# Designing a nanobody against an Armatimonadota protein kinase

The surface this nanobody covers combines a helix, neighbouring strands and flanking loops, with charged side chains set among hydrophobic ones. It belongs to a non-specific serine/threonine protein kinase from an Armatimonadota bacterium, and the sequence may represent just one domain. All structures and outcomes here are computer predictions of binding, not measurements.

Target: MDYQDDVVELRIPRKPEYVSVARLAVSGIAGRMDFSYDEVEDIKLAMGEACTSAMKDVAPEFAASPLTVRYEREAQRLTIEVINPGGARSTSKAPESLPPDEPISRLLMEVLMAEVDVFEDADRNLHVRMVKYASREDE

Starting nanobody: EVQLVESGGGLVQAGGSLGLSCSASGLDLSRYAVGWYRQAPGKQREFVARILRSGRIDYADTVKGRFTISRDNAKNTVYLQMNSLKPEDTAVYYCSSIVGLTDIYWGQGTLVTVSS

This is the structural model for those sequences.
Amino acid sequence: MDYQDDVVELRIPRKPEYVSVARLAVSGIAGRMDFSYDEVEDIKLAMGEACTSAMKDVAPEFAASPLTVRYEREAQRLTIEVINPGGARSTSKAPESLPPDEPISRLLMEVLMAEVDVFEDADRNLHVRMVKYASREDE
Amino acid sequence: EVQLVESGGGLVQAGGSLGLSCSASGLDLSRYAVGWYRQAPGKQREFVARILRSGRIDYADTVKGRFTISRDNAKNTVYLQMNSLKPEDTAVYYCSSIVGLTDIYWGQGTLVTVSS
Repeated sequence: MDYQDDVVELRIPRKPEYVSVARLAVSGIAGRMDFSYDEVEDIKLAMGEACTSAMKDVAPEFAASPLTVRYEREAQRLTIEVINPGGARSTSKAPESLPPDEPISRLLMEVLMAEVDVFEDADRNLHVRMVKYASREDE
Repeated sequence: EVQLVESGGGLVQAGGSLGLSCSASGLDLSRYAVGWYRQAPGKQREFVARILRSGRIDYADTVKGRFTISRDNAKNTVYLQMNSLKPEDTAVYYCSSIVGLTDIYWGQGTLVTVSS
């Protein structure tokens, strides 16, 4: 019943050089799915942006905690989550603050991927979740 | 500016039901994941439920089957229907959303008290 054997989880140190390992993993997974070359490149770019963003401005108590990149493959969709301990920054006085414009990296991910969600899980880890659908349904 | 406002809290007997609302200004909730959290006196804030932009829903194990999260895009509002309430559900309930990639916004909270 549970499709956990279609799940790959990768833990990477918070160093930019390890984003290439995550790209290799997603290339291998997406390459076995019905994605075009350009779609695989879009997936790699979007995931890379999420990983790189997760490595910026890390609170010192989380600097040794690795990022988890979770890949979930289903028949017609690939879900990628970048899971970032301590990633959310609380806005302490939301009513007085004007929000910044959406950062370019989130906008880029939303252009490249069919779905983008950002949320905090029960353990206070920040998730950037992205979904790409295999091309047949988008045609 | 972004504001999230919870409402619907109150006193209810164990076994009863309560519906909470989270309304937003300055943010189109249909474009973001929205979560409900709660904080009981002397405890850390804990996750209750979340609805993603896609419509995917997650619940904490302690509330599965009793609570239902939903979204009304026309009213820019997210709801938490709480049924079969227990005294341990007593807490201040907060809604939240994350804007951009890191900035979490919280409402002011609404108190739910479940008497035995």

Residues are numbered sequentially along each chain, not by an antibody scheme. Each round applies one or more swaps to the binder and compares the result with the parent, the best design so far.

## Round 1: Y32F, A33V, S54R and G100A

In CDR1, Y32 hydrogen-bonds to target E102 and lies against target R106, while A33 grazes target D117 to F119. S54 in CDR2 rests on target E115, and the backbone of G100 in CDR3 bonds to target E102 and R106. The variant ranks lower. It cannot be placed reliably on the target, and no individual swap can be blamed.

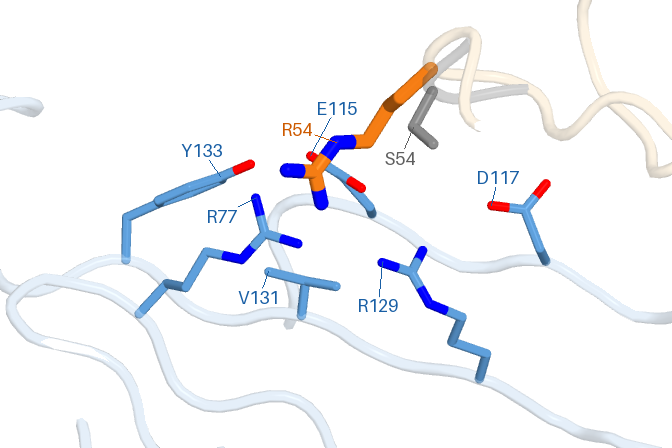
S54R, laid onto the parent's pose near target E115, D117 and R129, with the old side chain gray, the new one orange and target residues blue. These views use one predicted model apiece and draw its polar contacts as dashes; the description keeps to bonds found in a majority of the models.

## Round 2: Y32N

Asparagine replaces the tyrosine that meets target E102 and R106. This swap is predicted to impair binding. The pose is uncertain, but a short amide plausibly lacks both the reach and the packing surface of the ring.

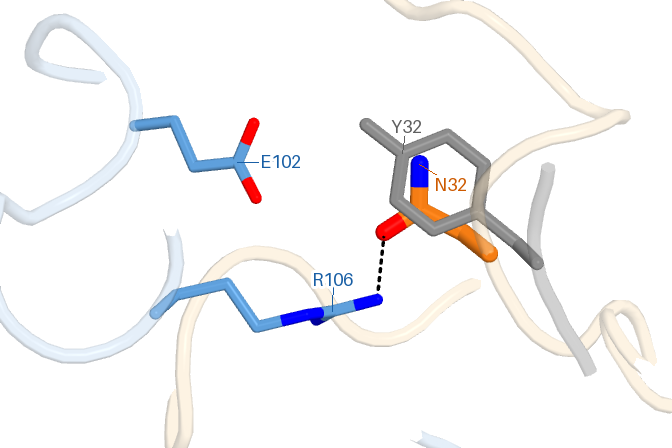
Y32N beside target E102 and R106.

## Round 3: Y105W

Y105 in CDR3 leans on target T91 and A94, and tryptophan enlarges its ring system. The ranking is essentially unchanged, so the parent stays. Without a dependable pose, the new contacts are unknown.

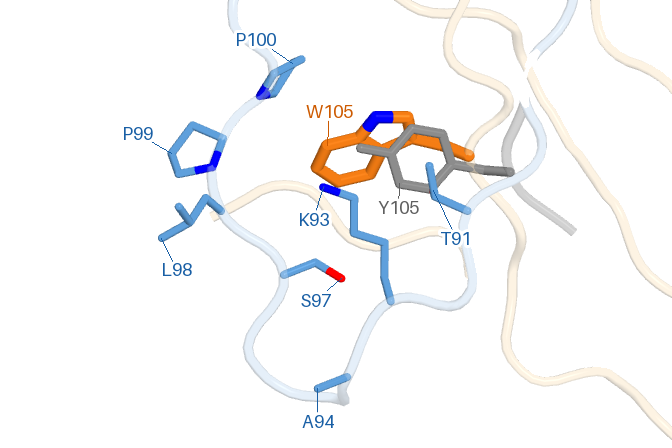
Y105W near target T91, A94 and L98.

## Round 4: V99G

V99 in CDR3 only brushes target E102 and R106. Removing its side chain is expected to hurt. No trustworthy pose emerges, and such faint contacts explain little; glycine may make the loop too flexible.

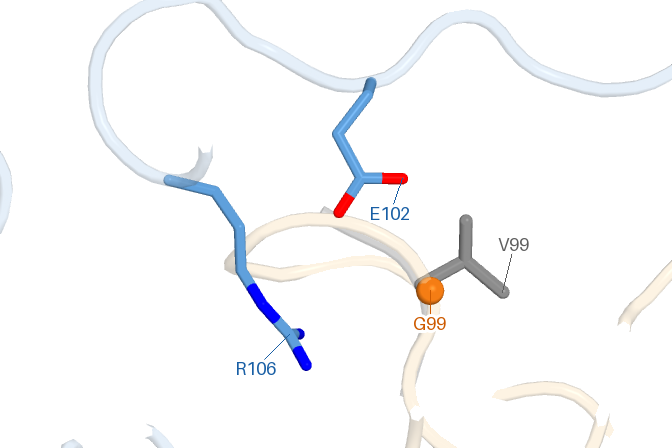
V99G near target E102 and R106.

## Round 5: R53A

R53 in CDR2 forms a salt bridge with target E110, and its backbone bonds to target D117. With alanine the design ranks higher and becomes the parent.

The backbone bond survives. Binder S54 now also bonds to target D117, and binder R31 gains a salt bridge with target E102, although binder Y37 and Y105 lose contacts with target E120 and T91, respectively. A small side chain may let CDR2 settle against the strand, outweighing the lost charge pair.

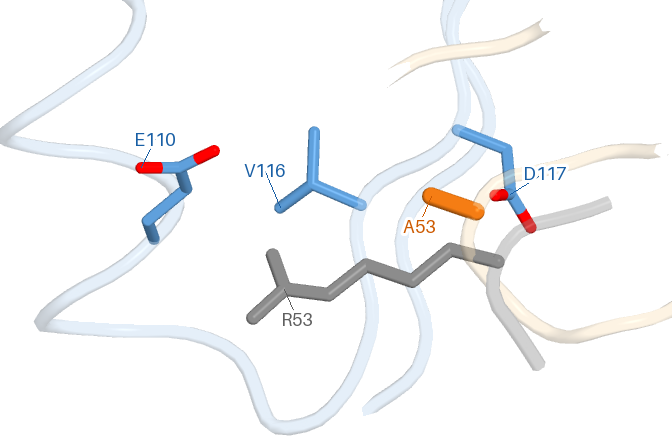
R53A with target E110, V116 and D117.

## Round 6: R31K and Y32N

R31 in CDR1 pairs with target E102 and E110, and its backbone bonds to target R106. Its neighbour Y32 bonds to target E102 and packs against target R106. Together the swaps are predicted to impair binding.

K31 keeps the backbone bond but neither salt bridge, and N32 scarcely reaches target R106. New contacts from CDR3 apparently fail to compensate. Because Y32N was already unfavourable alone, the lysine's share is unclear.

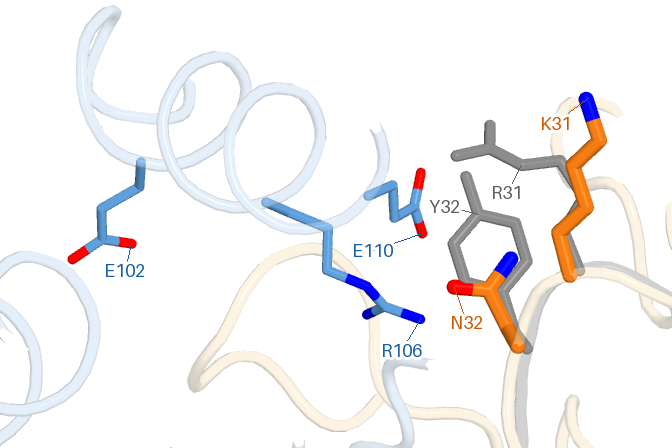
R31K and Y32N facing target E102, R106 and E110.

## Round 7: D103W

D103 in CDR3 has no lasting contact with the target. Tryptophan here is predicted to improve binding and is carried forward. It packs against target R89 and P99, and the gain probably comes from covering unused surface: arginine and proline both offer good faces for an aromatic ring.

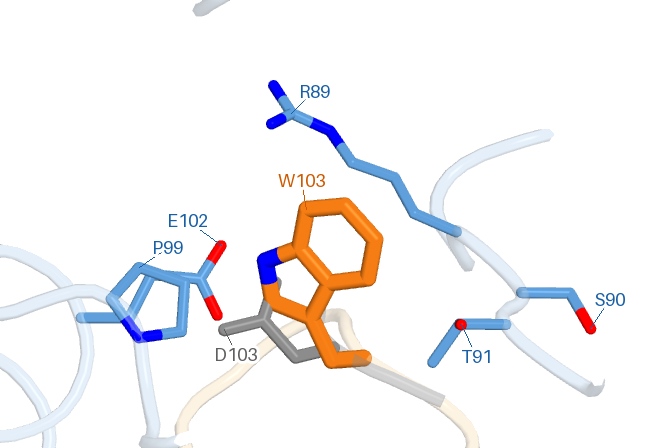
D103W near target R89 and P99.

## Round 8: R31P and L101F

R31 pairs with target E110 and bonds through its backbone to target R106. L101 in CDR3 nestles against target R106 and M109, with a backbone bond to target E102. The variant ranks far lower and yields no credible pose. Proline removes a charge and constrains CDR1, while phenylalanine may crowd the helix; either could be responsible.

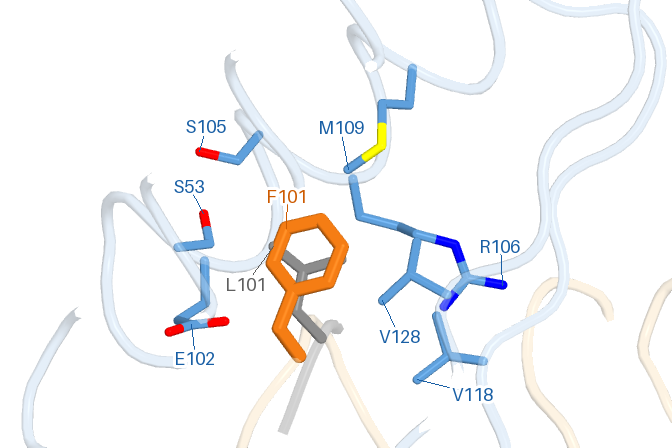
L101F among target S105, R106 and M109.

## Round 9: T102N and W103D

T102 in CDR3 bonds to target E102, touches target L126 and pairs backbone to backbone with target R89. W103 covers target R89 and P99. Changing both is expected to hurt.

N102 retains only the backbone pairing, and D103 hardly meets target R89. Undoing the gain of round 7 is a likely cause, though the asparagine may contribute.

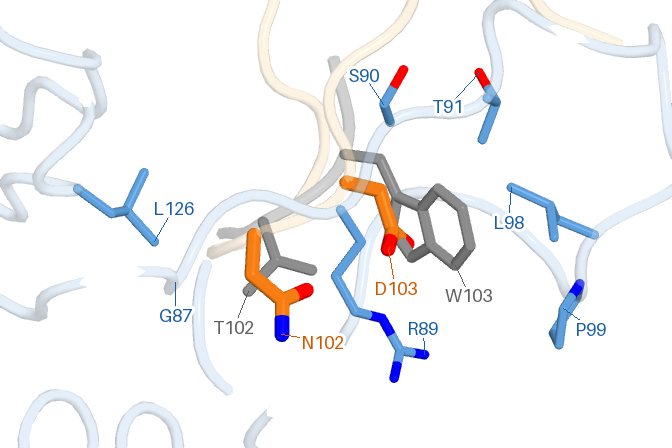
T102N and W103D near target R89, P99 and L126.

## Round 10: A53F and W103Q

A53 bonds through its backbone to target D117, while W103 lies on target R89 and P99. The pair is predicted to impair binding severely. No reliable pose is available, but bulk returns to a position where trimming helped, and a useful ring disappears. The effects cannot be separated.

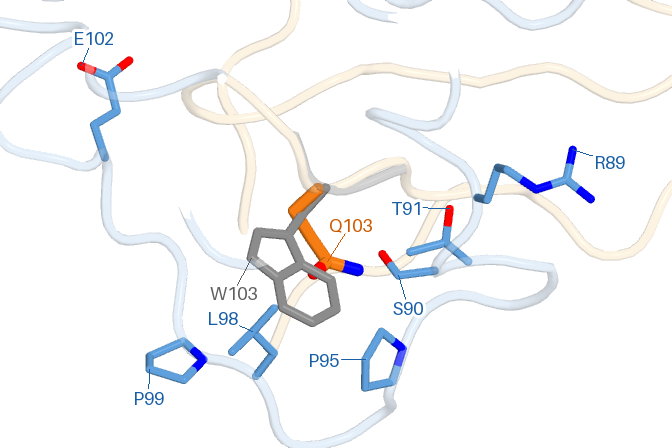
W103Q near target R89, L98 and P99.

## Round 11: T102Y and I104R

T102 contacts target E102 and L126, I104 in CDR3 rests on target A88, and both pair with the backbone of target R89. This design ranks higher, and both swaps pass to the next parent.

The backbone pairing persists. Y102 gives up the threonine's other contacts to pack on target R89, and R104 forms a salt bridge with target E120, while binder I98 moves from target E120 to A88. Either the ring or the charge pair could account for the gain.

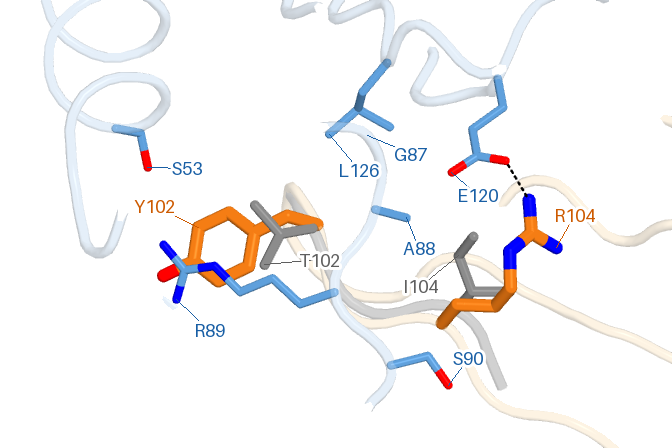
T102Y and I104R with target A88, R89 and E120.

## Round 12: S54E

S54 bonds to target D117 through both side chain and backbone. Glutamate in its place ranks lower. E54 keeps the backbone bond and gains a salt bridge with target R129, but loses the serine's side-chain bond and sits near target E115 and D117. In this pose, repulsion probably outweighs the attraction.

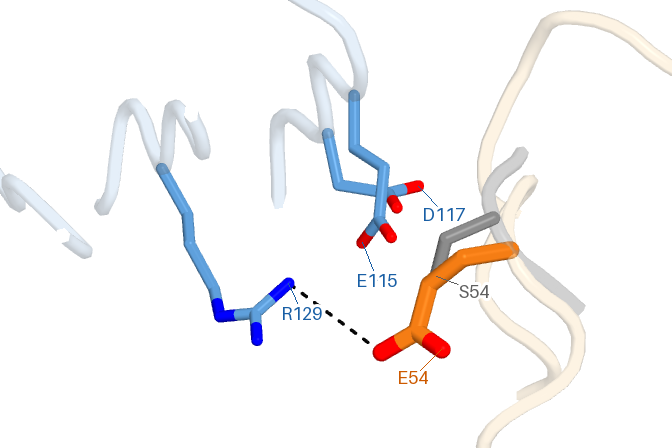
S54E among target E115, D117 and R129.

## Round 13: A53G

A53, whose backbone bonds to target D117, loses its methyl group. The change is expected to hurt. That bond remains, so the contacts offer no explanation; alanine may simply hold CDR2 in shape better than glycine.

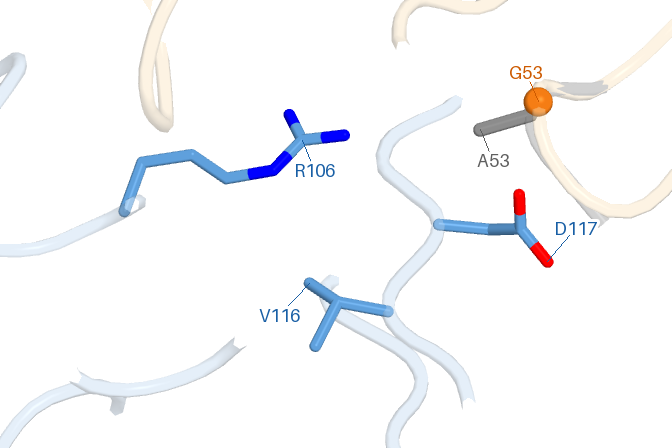
A53G near target V116 and D117.

## Round 14: V34A, S54E, V99W and Y105V

V34 in CDR1 and V99 make no persistent target contact, S54 bonds to target D117, and Y105 skims target E96 and L98. The combination is predicted to improve binding and becomes the parent.

The pose shifts. W99 packs on target E102 and P103 and bonds to the backbone of target P99, V105 meets target L98, and A34 still makes no steady contact. E54 again pairs with target R129, remaining near target D117 but no longer near E115. Binder L101 and W103 add packing, while binder I98 loses some.

Fuller coverage of the proline-rich loop is a plausible explanation, but no swap is isolated. E54, unfavourable alone, may be merely tolerated here.

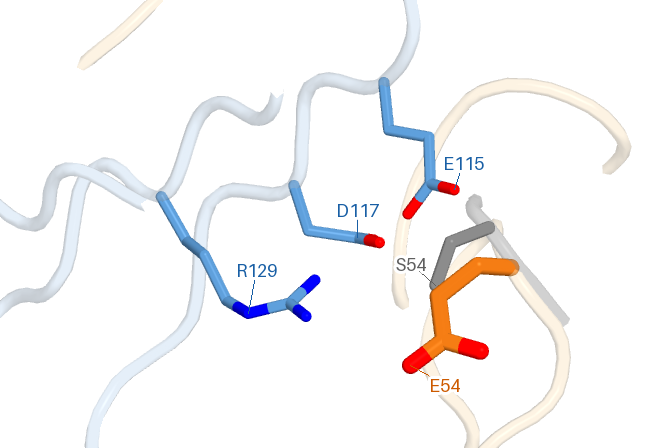
S54E with target E115, D117 and R129.

## Round 15: R50P, I98Q, W99N and L101A

R50 in CDR2 lies on target F119 and bonds to the backbone of target E120. In CDR3, I98 touches target V118 and L126, W99 covers target E102 and P103, and L101 meets target S53, S105, R106 and M109. The variant ranks much lower.

It docks differently, with P50 and Q98 on target L108, N99 at target S53 and K56, and A101 at target S105 and V128. Removing so much hydrophobic packing probably undermines the parent's binding mode.

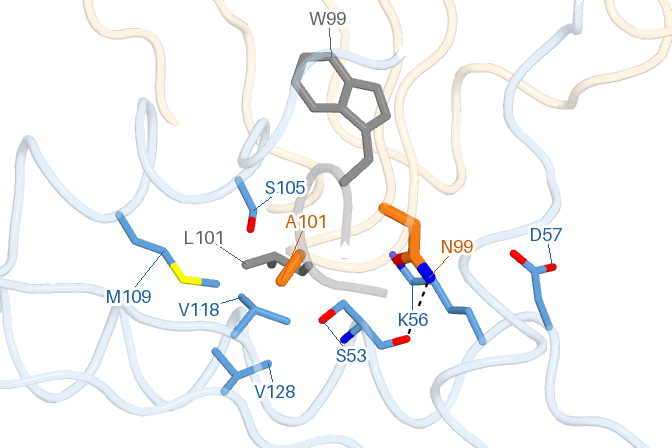
L101A and W99N near target S53, K56, S105 and V128.

## Round 16: Y32F

Y32 packs against target E102 and R106, and phenylalanine removes only the hydroxyl that bonds to that glutamate. The swap is predicted to impair binding.

F32 preserves the packing without the bond. Binder W99 also loses its bond to target P99, and binder I98 exchanges packing partners. The hydroxyl therefore seems to matter, perhaps partly by positioning the target's loop.

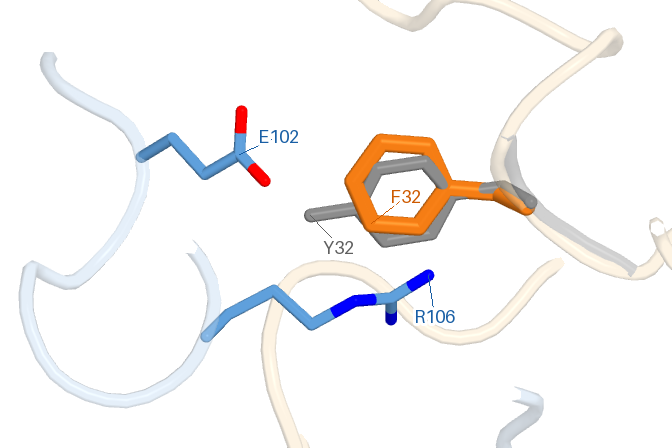
Y32F against target E102 and R106.

## Round 17: Y32S, R56A, G100P and V105I

Y32 engages target E102 and R106, and R56 in CDR2 sits near the like-charged target R129. G100 bonds through its backbone to target R106, and V105 touches target L98. These swaps are expected to hurt greatly.

S32 and A56 make no stable contact, and I105 only grazes target T91. P100 keeps the backbone bond and adds packing, but binder R31 and W99 lose their contacts with target E102. Disruption around that glutamate probably outweighs any relief of repulsion, though the blame cannot be apportioned.

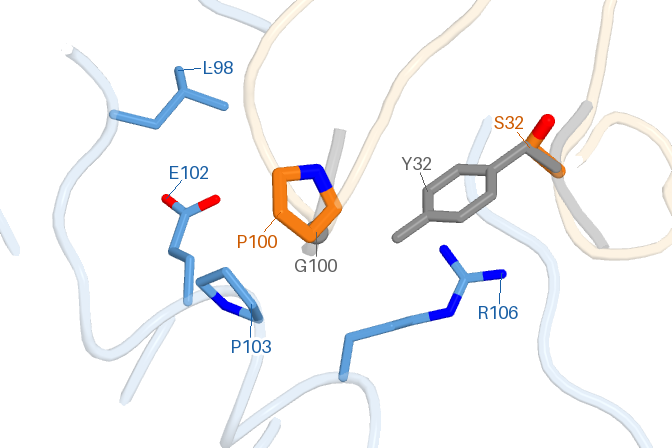
G100P and Y32S near target E102, P103 and R106.

## The resulting design

The best design is that of round 14, carrying V34A, R53A, S54E, V99W, T102Y, D103W, I104R and Y105V. It ranks far higher than the start, and its interface is predicted with confidence.

Final nanobody: EVQLVESGGGLVQAGGSLGLSCSASGLDLSRYAAGWYRQAPGKQREFVARILAEGRIDYADTVKGRFTISRDNAKNTVYLQMNSLKPEDTAVYYCSSIWGLYWRVWGQGTLVTVSS

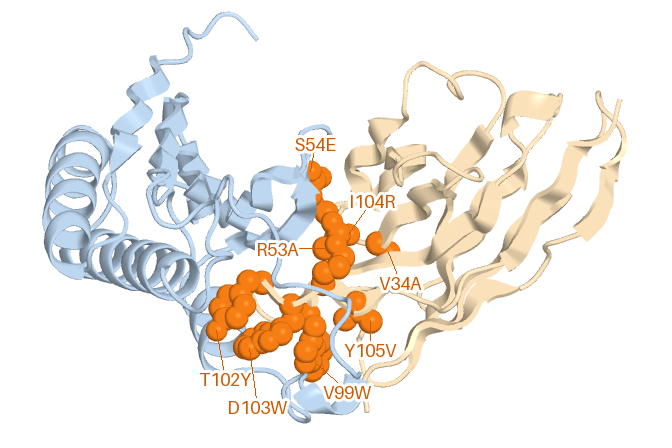
The final complex, with the target pale blue, the binder pale orange and side chains that differ from the start as orange spheres.

## What the target wants

The predictions most clearly favour tyrosine at binder position 32, offering a ring and a hydroxyl to target E102 and R106; alanine at 53, beside target D117; and tryptophan at 103, over target R89 and P99. Binder W99, Y102 and R104 succeed only in combinations, but suggest further aromatic cover for the target's loops and a positive partner for target E120.

The modelled interface also rests on binder R31, pairing with target E102 and E110, on binder R50, L52 and I98 along the strands, and on binder L101 against the helix. None is tested alone, so keeping them is the cautious choice, as is preserving the backbone bonds to target R89, R106 and D117.

The predictions discourage glycine at binder positions 53 and 99, losing the tyrosine at 32, and stripping hydrophobic side chains from CDR3. They also caution against judging a salt bridge in isolation: the design does better without binder R53, and the bridge from binder E54 does not pay on its own among acidic target neighbours.